Mutating a minibinder against cytidine deaminase

The target is cytidine deaminase from the Terrabacteria group.

Target sequence: MNGFEQLLAAARAAVAPRQLSETAACGTVGAAIETAGGDVFVGICVDTASSMGFCAEHSAAAAMLTAGQSEIMRIVAVDRHGAVLPPCGRCREFIIQLNAANADTLVMLDSDRSIPLRELLPFR

Starting binder sequence: GMAEKLEELIELVKEYDDEVDKEEVIKRLEEILKEVDEEEISEYNRINLKFLISNMIDNLKNGEYPYSKDDIYYVIKLLLRILKQ

In silico complex, binder last:
């Protein structure tokens, strides 16, 4: 798994579904980031009415940024059943903007495959 | 300390053949959770370790993902890694 074993475990352990209010919930998706320095950060999704929430990858990246790091070696997200979820288009663009080196971030697509983030971005 | 207990838990998990005694793992994680406040680590890592250990305990008891021996092994390795980062 190209060194994703611990990171996948981190994403799965981060899943913690809970209702926040009538219009908001969090934690049905967990994500984990391994930085170039070898540190691990986790995050959970936030879902709201009117689409004001954000993906688990954004949460994990915010934790990483708060710790002063921005270069990502590996990233993975999972649903509440432990299944790998590839990042959405907003997450792909967000991550690459944080650091030009993140074009090389390895993204886990499913339990068997990972590819560099640049391969998921549209042309043009 | 907490590192020693995590290493002992890794060795315990390795000795299981196919099925892990989840109740024993939960018991050990609950003991480890009590020690997080005594560790000389950043407040972020302390909060993160408490979050992950508590979630792992809950997920072993009531979670939808069926943790295998290997899954448990890798979570414990992750906890050691975070403890030292």

All structures and outcomes here are computed rather than measured, so each verdict rests on a predicted interface and not on an assay.

The first step makes Phe51→Arg and Leu52→Val in the starting binder, which serves as the template, the best design so far. Predicted affinity is far lower. In the template, these helix 3 residues both rest on target Val42, with Phe51 also covering target Ala14 and Leu52 target Ala13. The mutant has no reliable binding geometry. A charge and a shortened side chain may both suit this nonpolar patch poorly, but their effects cannot be separated.

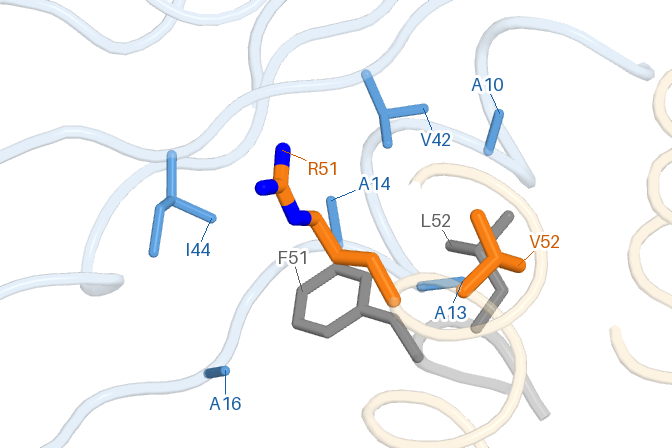
Phe51→Arg and Leu52→Val, with old side chains in gray, new ones in orange, and target residues including Ala13, Ala14 and Val42 in blue. The close-ups each come from a single predicted structure, whose polar contacts are dashed; the discussion ignores those that don't recur across predictions.

Next, Leu52→Asp is paired with Gln85→Asn, and the calculation strongly disfavors the result. Binder Gln85 normally lies against target Asp39 and hydrogen-bonds to the backbone of target Val40. The new complex is too uncertain to read, though burying a carboxylate in place of leucine is probably costly.

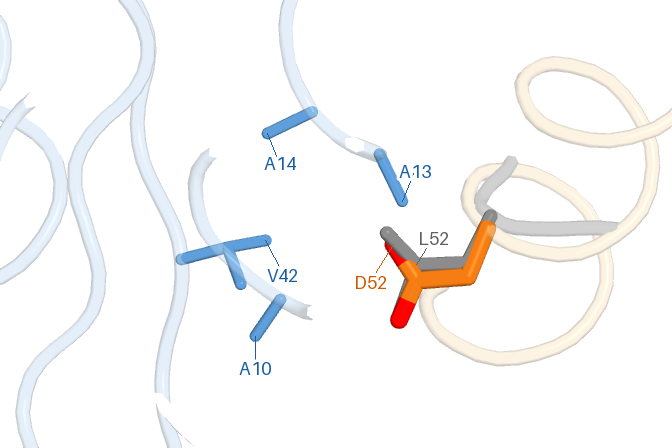
Leu52→Asp, with the variant laid onto the template's pose, near target Ala10, Ala13, Ala14 and Val42.

Leu78→Asn, alone in binder helix 4, makes predicted affinity much lower. The leucine sits against target Ala10 and Val40, whereas the mutant cannot be placed with confidence. Those target side chains offer an amide no hydrogen-bond partner, which may explain the loss.

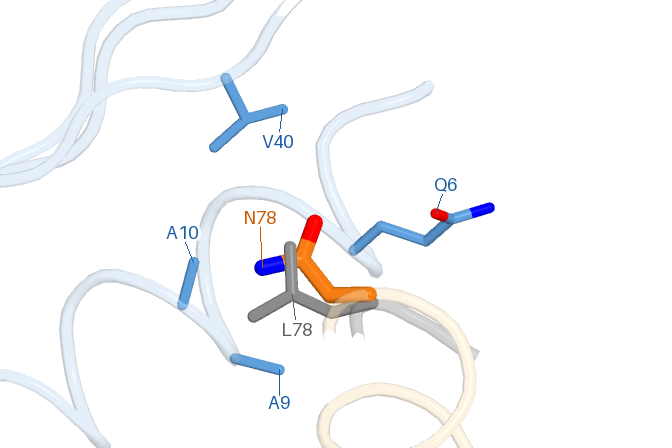
Leu78→Asn beside target Gln6, Ala9, Ala10 and Val40.

With Tyr44→Phe and Lys77→Tyr, predicted affinity is lower. Binder residue 44 still touches target Phe41 and Ala63, and residue 77 still meets target Gln6. The binder gives up a hydroxyl at one site and a positive charge at the other, but the unchanged contacts do not explain the decline.

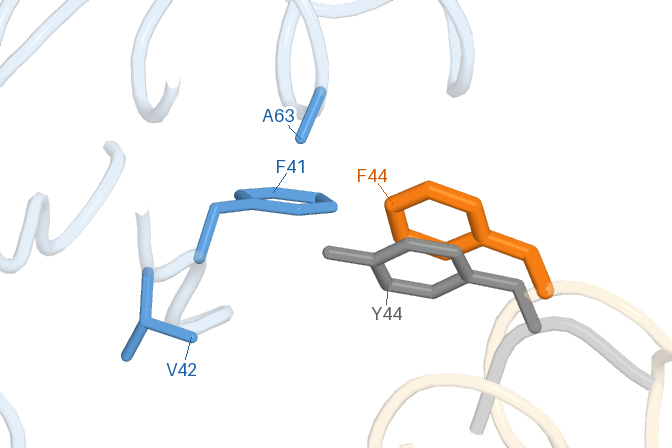
Tyr44→Phe with target Phe41, Val42 and Ala63.

Combining Leu52→Ala with Gln85→His is heavily disfavored by the calculation, and no dependable complex emerges. Alanine is probably too short to fill leucine's place against target Ala13 and Val42, and histidine may not reproduce glutamine's bond to the target Val40 backbone. Either mutation could be responsible.

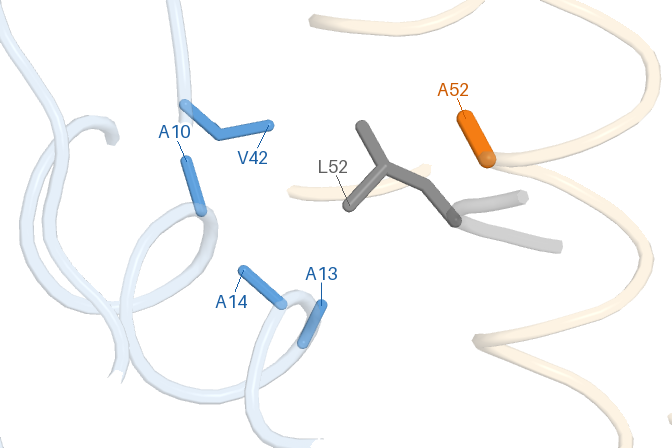
Leu52→Ala facing target Ala10, Ala13, Ala14 and Val42.

Tyr44→Leu and Tyr74→Ala together leave predicted affinity about the same, and the template stands. Binder Leu44 keeps the contact with target Phe41 and trades target Ala63 for Ala67. Binder Tyr74 leans on target Glu5, while alanine only grazes Glu5, Gln6 and Ala9. Neither ring seems essential, although opposing effects could cancel.

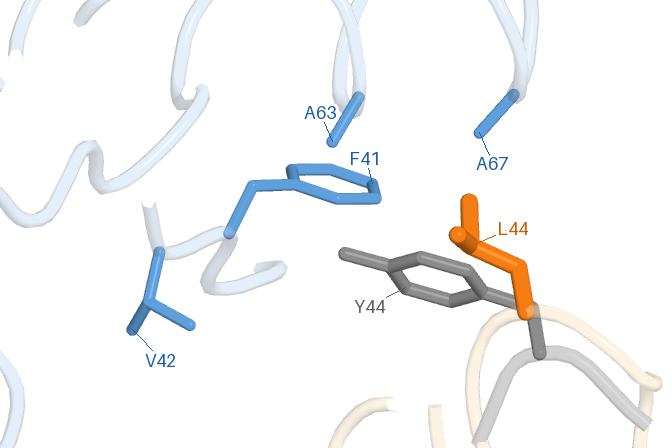
Tyr44→Leu among target Phe41, Val42, Ala63 and Ala67.

The calculation is essentially indifferent to Phe51→Tyr, which is not kept. The ring stays on target Ala14 and adds a hydrogen bond to its backbone, but no longer rests on target Val42. The polar gain may simply balance the lost packing.

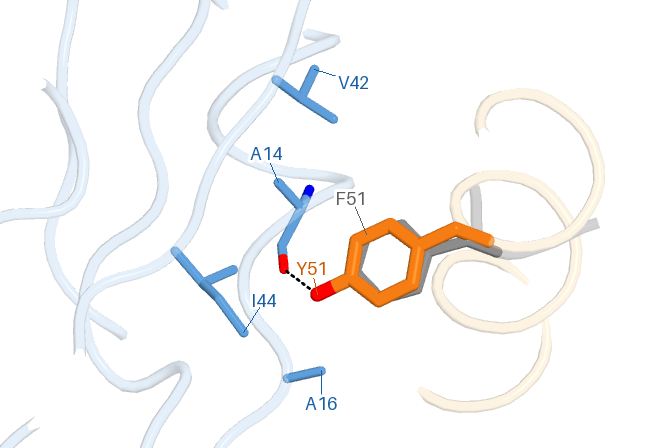
Phe51→Tyr near target Ala14, Ala16, Val42 and Ile44.

The next step, Tyr65→Phe with Leu78→Arg, gives far lower predicted affinity and no trustworthy placement. Binder Tyr65, in a loop, hydrogen-bonds to target Arg12 and nestles against Arg12, His81 and Gly82. Phenylalanine lacks its hydroxyl, while arginine at 78 brings a long, charged chain toward target Ala10 and Val40. Both are plausible costs.

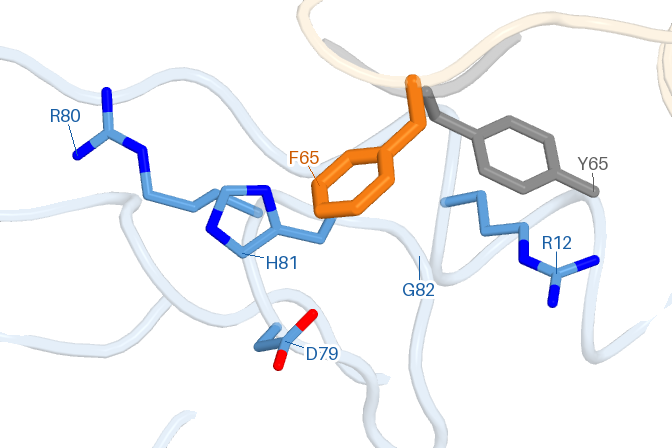
Tyr65→Phe, with the variant superimposed on the template's pose, near target Arg12, Arg80, His81 and Gly82.

Leu78→Val makes predicted affinity much higher, and this design becomes the template. Valine keeps leucine's contacts with target Ala10 and Val40 and adds Gln6. Elsewhere, binder Leu52 now reaches target Ala14, and binder Ile82 meets target Val40. A smaller side chain that is still nonpolar may let the helices settle more closely onto the target.

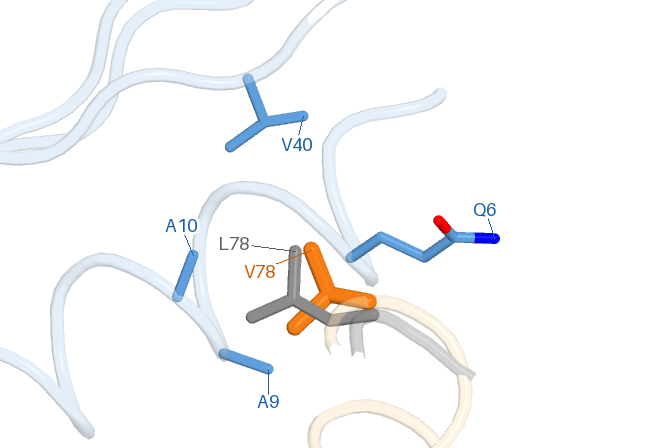
Leu78→Val beside target Gln6, Ala9, Ala10 and Val40.

On the Val78 template, Gln85→Asn is disfavored by the calculation. Asparagine still touches target Asp39 but loses the hydrogen bond to the target Val40 backbone, presumably because it is a methylene shorter. A new contact between binder Tyr74 and target Gln6 does not appear to compensate.

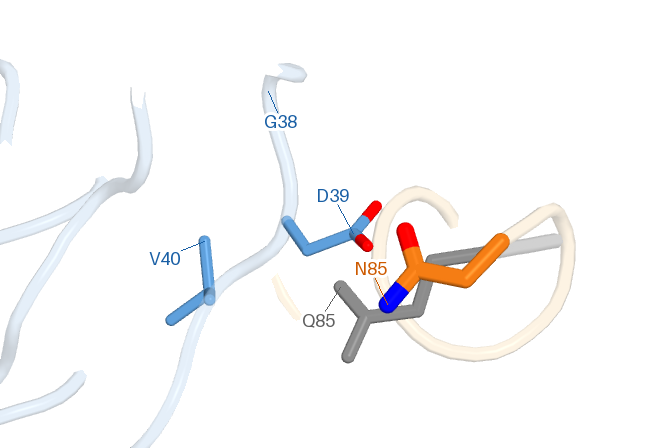
Gln85→Asn alongside target Gly38, Asp39 and Val40.

Tyr44→Gln is favored by the calculation and joins Val78 in the template. Tyrosine's packing against target Phe41 and Ala63 gives way to a hydrogen bond with the Ala63 backbone. Binder Tyr74 also gains target Gln6, while binder Val78 loses touch with target Val40. The flexible amide's bond may be worth more here than the ring's packing.

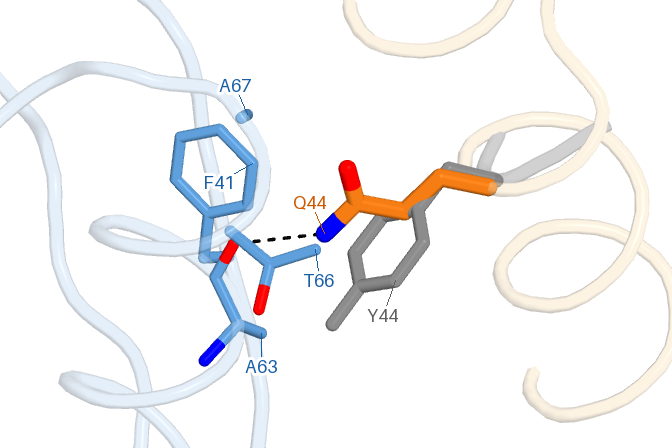
Tyr44→Gln among target Phe41, Ala63, Thr66 and Ala67.

After Leu52→Thr, predicted affinity is lower. Leucine covers target Ala13, Ala14 and Val42, but the smaller, more polar threonine only brushes Ala13 and Val42, and binder Asn55 loses its bond to the target Ala13 backbone. Binder Gln44 picks up target Thr66 and Ala67, and binder Asn48 bonds to the target Val40 backbone, apparently without making up for the poorly filled patch.

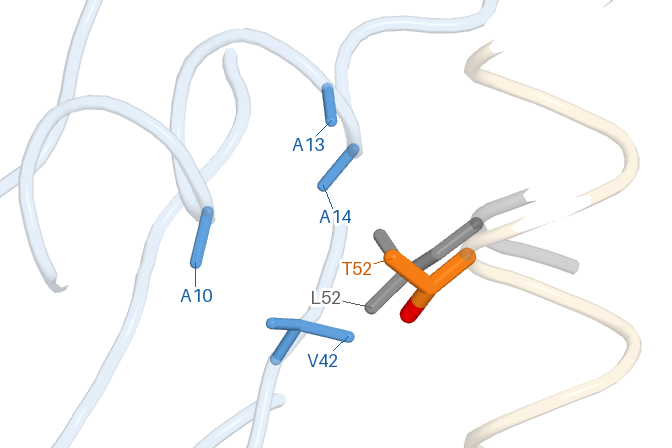
Leu52→Thr facing target Ala10, Ala13, Ala14 and Val42.

Lys84→Asn makes no appreciable difference to predicted affinity and is not carried forward. Neither side chain at this helix 4 position has a persistent contact with the target, which fits the neutral result.

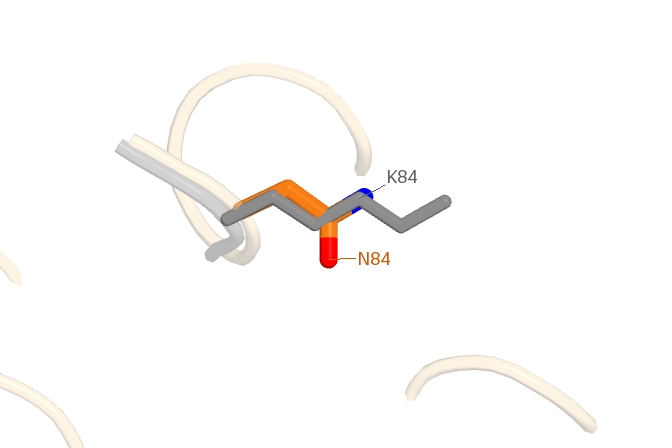
Lys84→Asn, with no target residue close enough to be drawn.

For Ile82→Val, the calculation shows no clear preference, so isoleucine stays. Its contact with target Val40 becomes marginal with valine. Binder Leu52 also loses target Ala14, while binder Gln44 gains target Ala67. Position 82 seems to tolerate the loss of a methyl group.

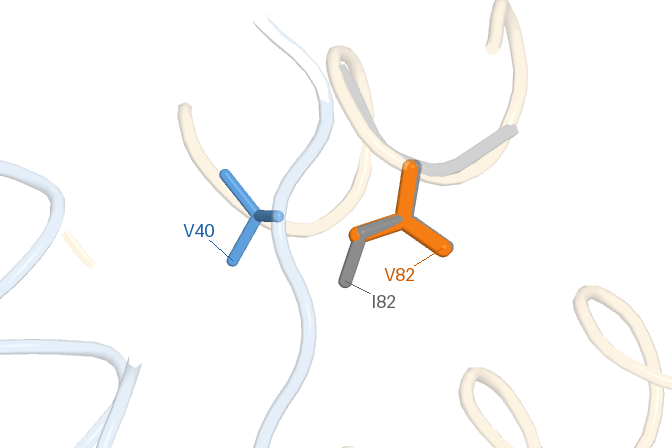
Ile82→Val next to target Val40.

Phe51→His is strongly disfavored by the calculation. In the current template, phenylalanine spans target Ala14, Val42 and Ile44. Histidine holds no lasting contact, although binder Val78 regains target Val40. Since tyrosine is tolerated in an earlier template, the patch seems to need a large, mostly nonpolar ring, which the smaller, more polar imidazole does not supply.

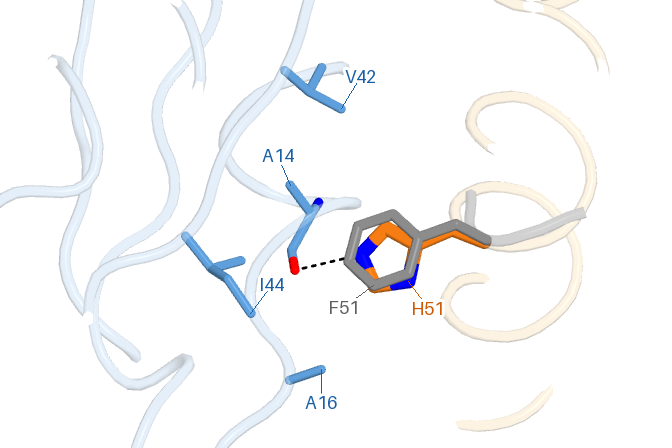
Phe51→His near target Ala14, Ala16, Val42 and Ile44.

With Asn48→Gln and Val75→Ile, predicted affinity is higher, and both enter the template. Binder Asn48 hardly reaches target Val40 and Val42, whereas the longer glutamine hydrogen-bonds to both backbones and lies against target Phe41. An amide can donate and accept hydrogen bonds, which suits an exposed strand backbone. Binder Ile75 touches target Ala9 and Ala13 just as valine does, and binder Tyr67 loses a bond to the target Arg12 backbone. The contacts suggest a role for Gln48, but neither mutation is tested alone.

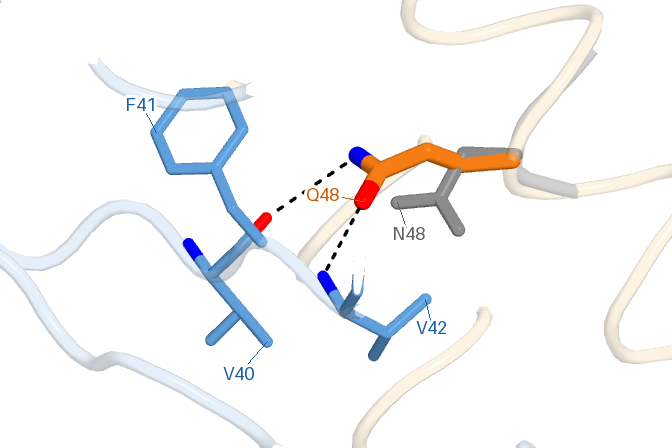
Asn48→Gln alongside target Val40, Phe41 and Val42.

Leu52→Phe leaves predicted affinity far lower. The ring keeps target Ala13 and Val42 but exchanges Ala14 for Ala10. Neighboring binder Phe51 loses target Ile44, while binder Gln44 gains a bond to the target Ala67 backbone. The extra bulk probably disturbs a close fit, so being hydrophobic does not seem to be enough here.

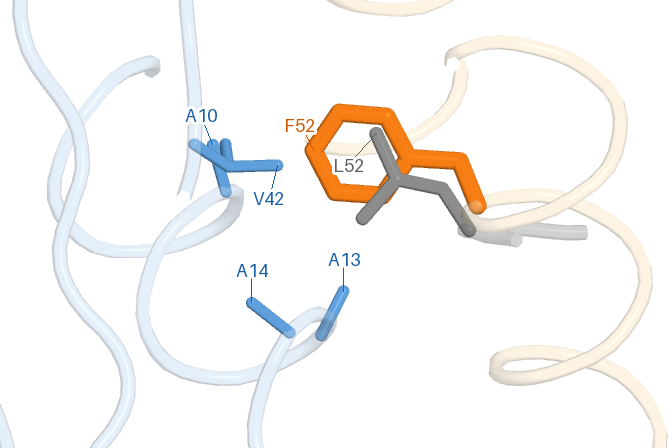
Leu52→Phe facing target Ala10, Ala13, Ala14 and Val42.

The calculation disfavors Tyr65→Trp. Tryptophan still lies against target Arg12 but loses tyrosine's hydrogen bond to it, along with the contacts to target His81 and Gly82. The broader indole, with no hydroxyl, appears unable to engage the target's helix and loop together.

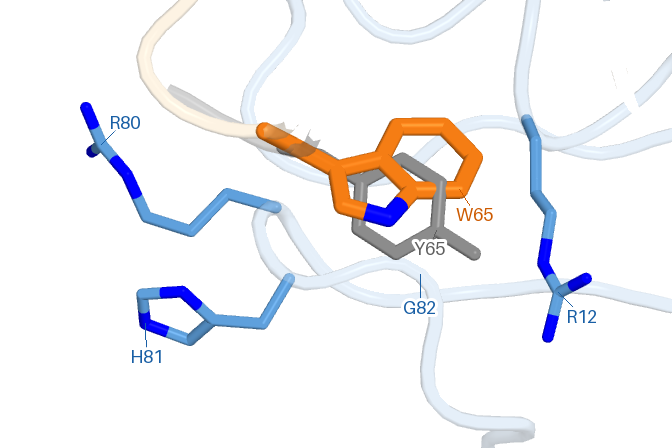
Tyr65→Trp with target Arg12, Arg80, His81 and Gly82.

When Asp71→Tyr accompanies Val78→Trp, predicted affinity is much lower, and the binder finds no convincing position. Tyrosine cannot form aspartate's salt bridge with target Arg12, and tryptophan probably crowds the space valine fills against target Gln6 and Ala10. How much each contributes is unknown.

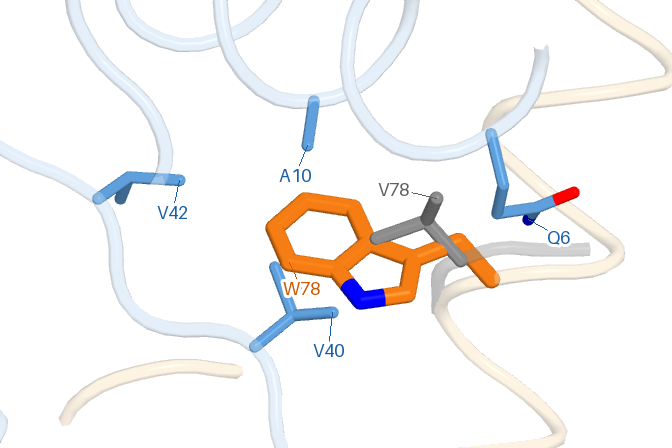
Val78→Trp beside target Gln6, Ala10, Val40 and Val42.

The best design overall carries Tyr44→Gln, Asn48→Gln, Val75→Ile and Leu78→Val. Its predicted affinity is far higher than that of the starting binder, and its interface is modelled with confidence.

Final binder sequence: GMAEKLEELIELVKEYDDEVDKEEVIKRLEEILKEVDEEEISEQNRIQLKFLISNMIDNLKNGEYPYSKDDIYYIIKVLLRILKQ

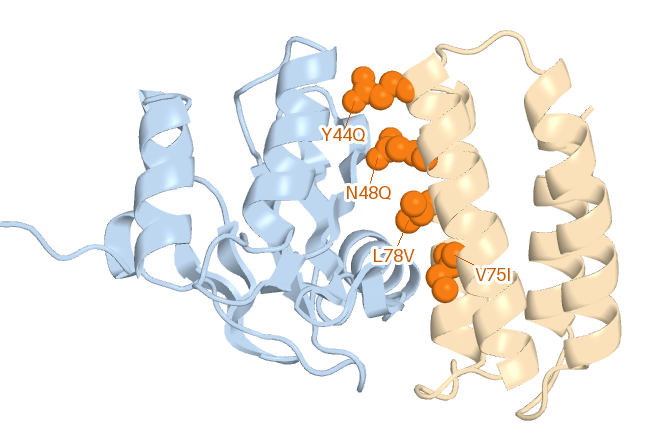
The whole final complex, with the target in pale blue, the binder in pale orange and the side chains that differ from the start as orange spheres.

Against this target, the predictions favor closely sized nonpolar side chains over the surface formed by target Ala10, Ala13, Ala14, Val42 and Ile44. Binder position 51 does well with phenylalanine or tyrosine, position 52 with leucine, and position 78 with compact valine. Ile75, adopted together with Gln48, covers target Ala9 and Ala13.

Around that core, the predictions favor amides long enough to reach the target's backbone: binder Gln44 to target Ala63, Gln48 to Val40 and Val42, and Gln85 to Val40. They also prefer tyrosine at binder position 65, which engages target Arg12 alongside binder Asp71. Binder Asn55 bonds to the target's helix backbone, and binder Glu64 and Arg81 form salt bridges with target Arg80 and Glu34, respectively, though no mutation tests their importance. Binder positions 82 and 84, and perhaps 74, look more forgiving.

The predictions argue against histidine at binder position 51, threonine or phenylalanine at 52, tryptophan at 65, and asparagine at 78 or 85. On the less direct evidence of paired mutations, they also discourage charges in the nonpolar core, a very small residue at 52, a bulky ring at 78 and removal of the acid at 71.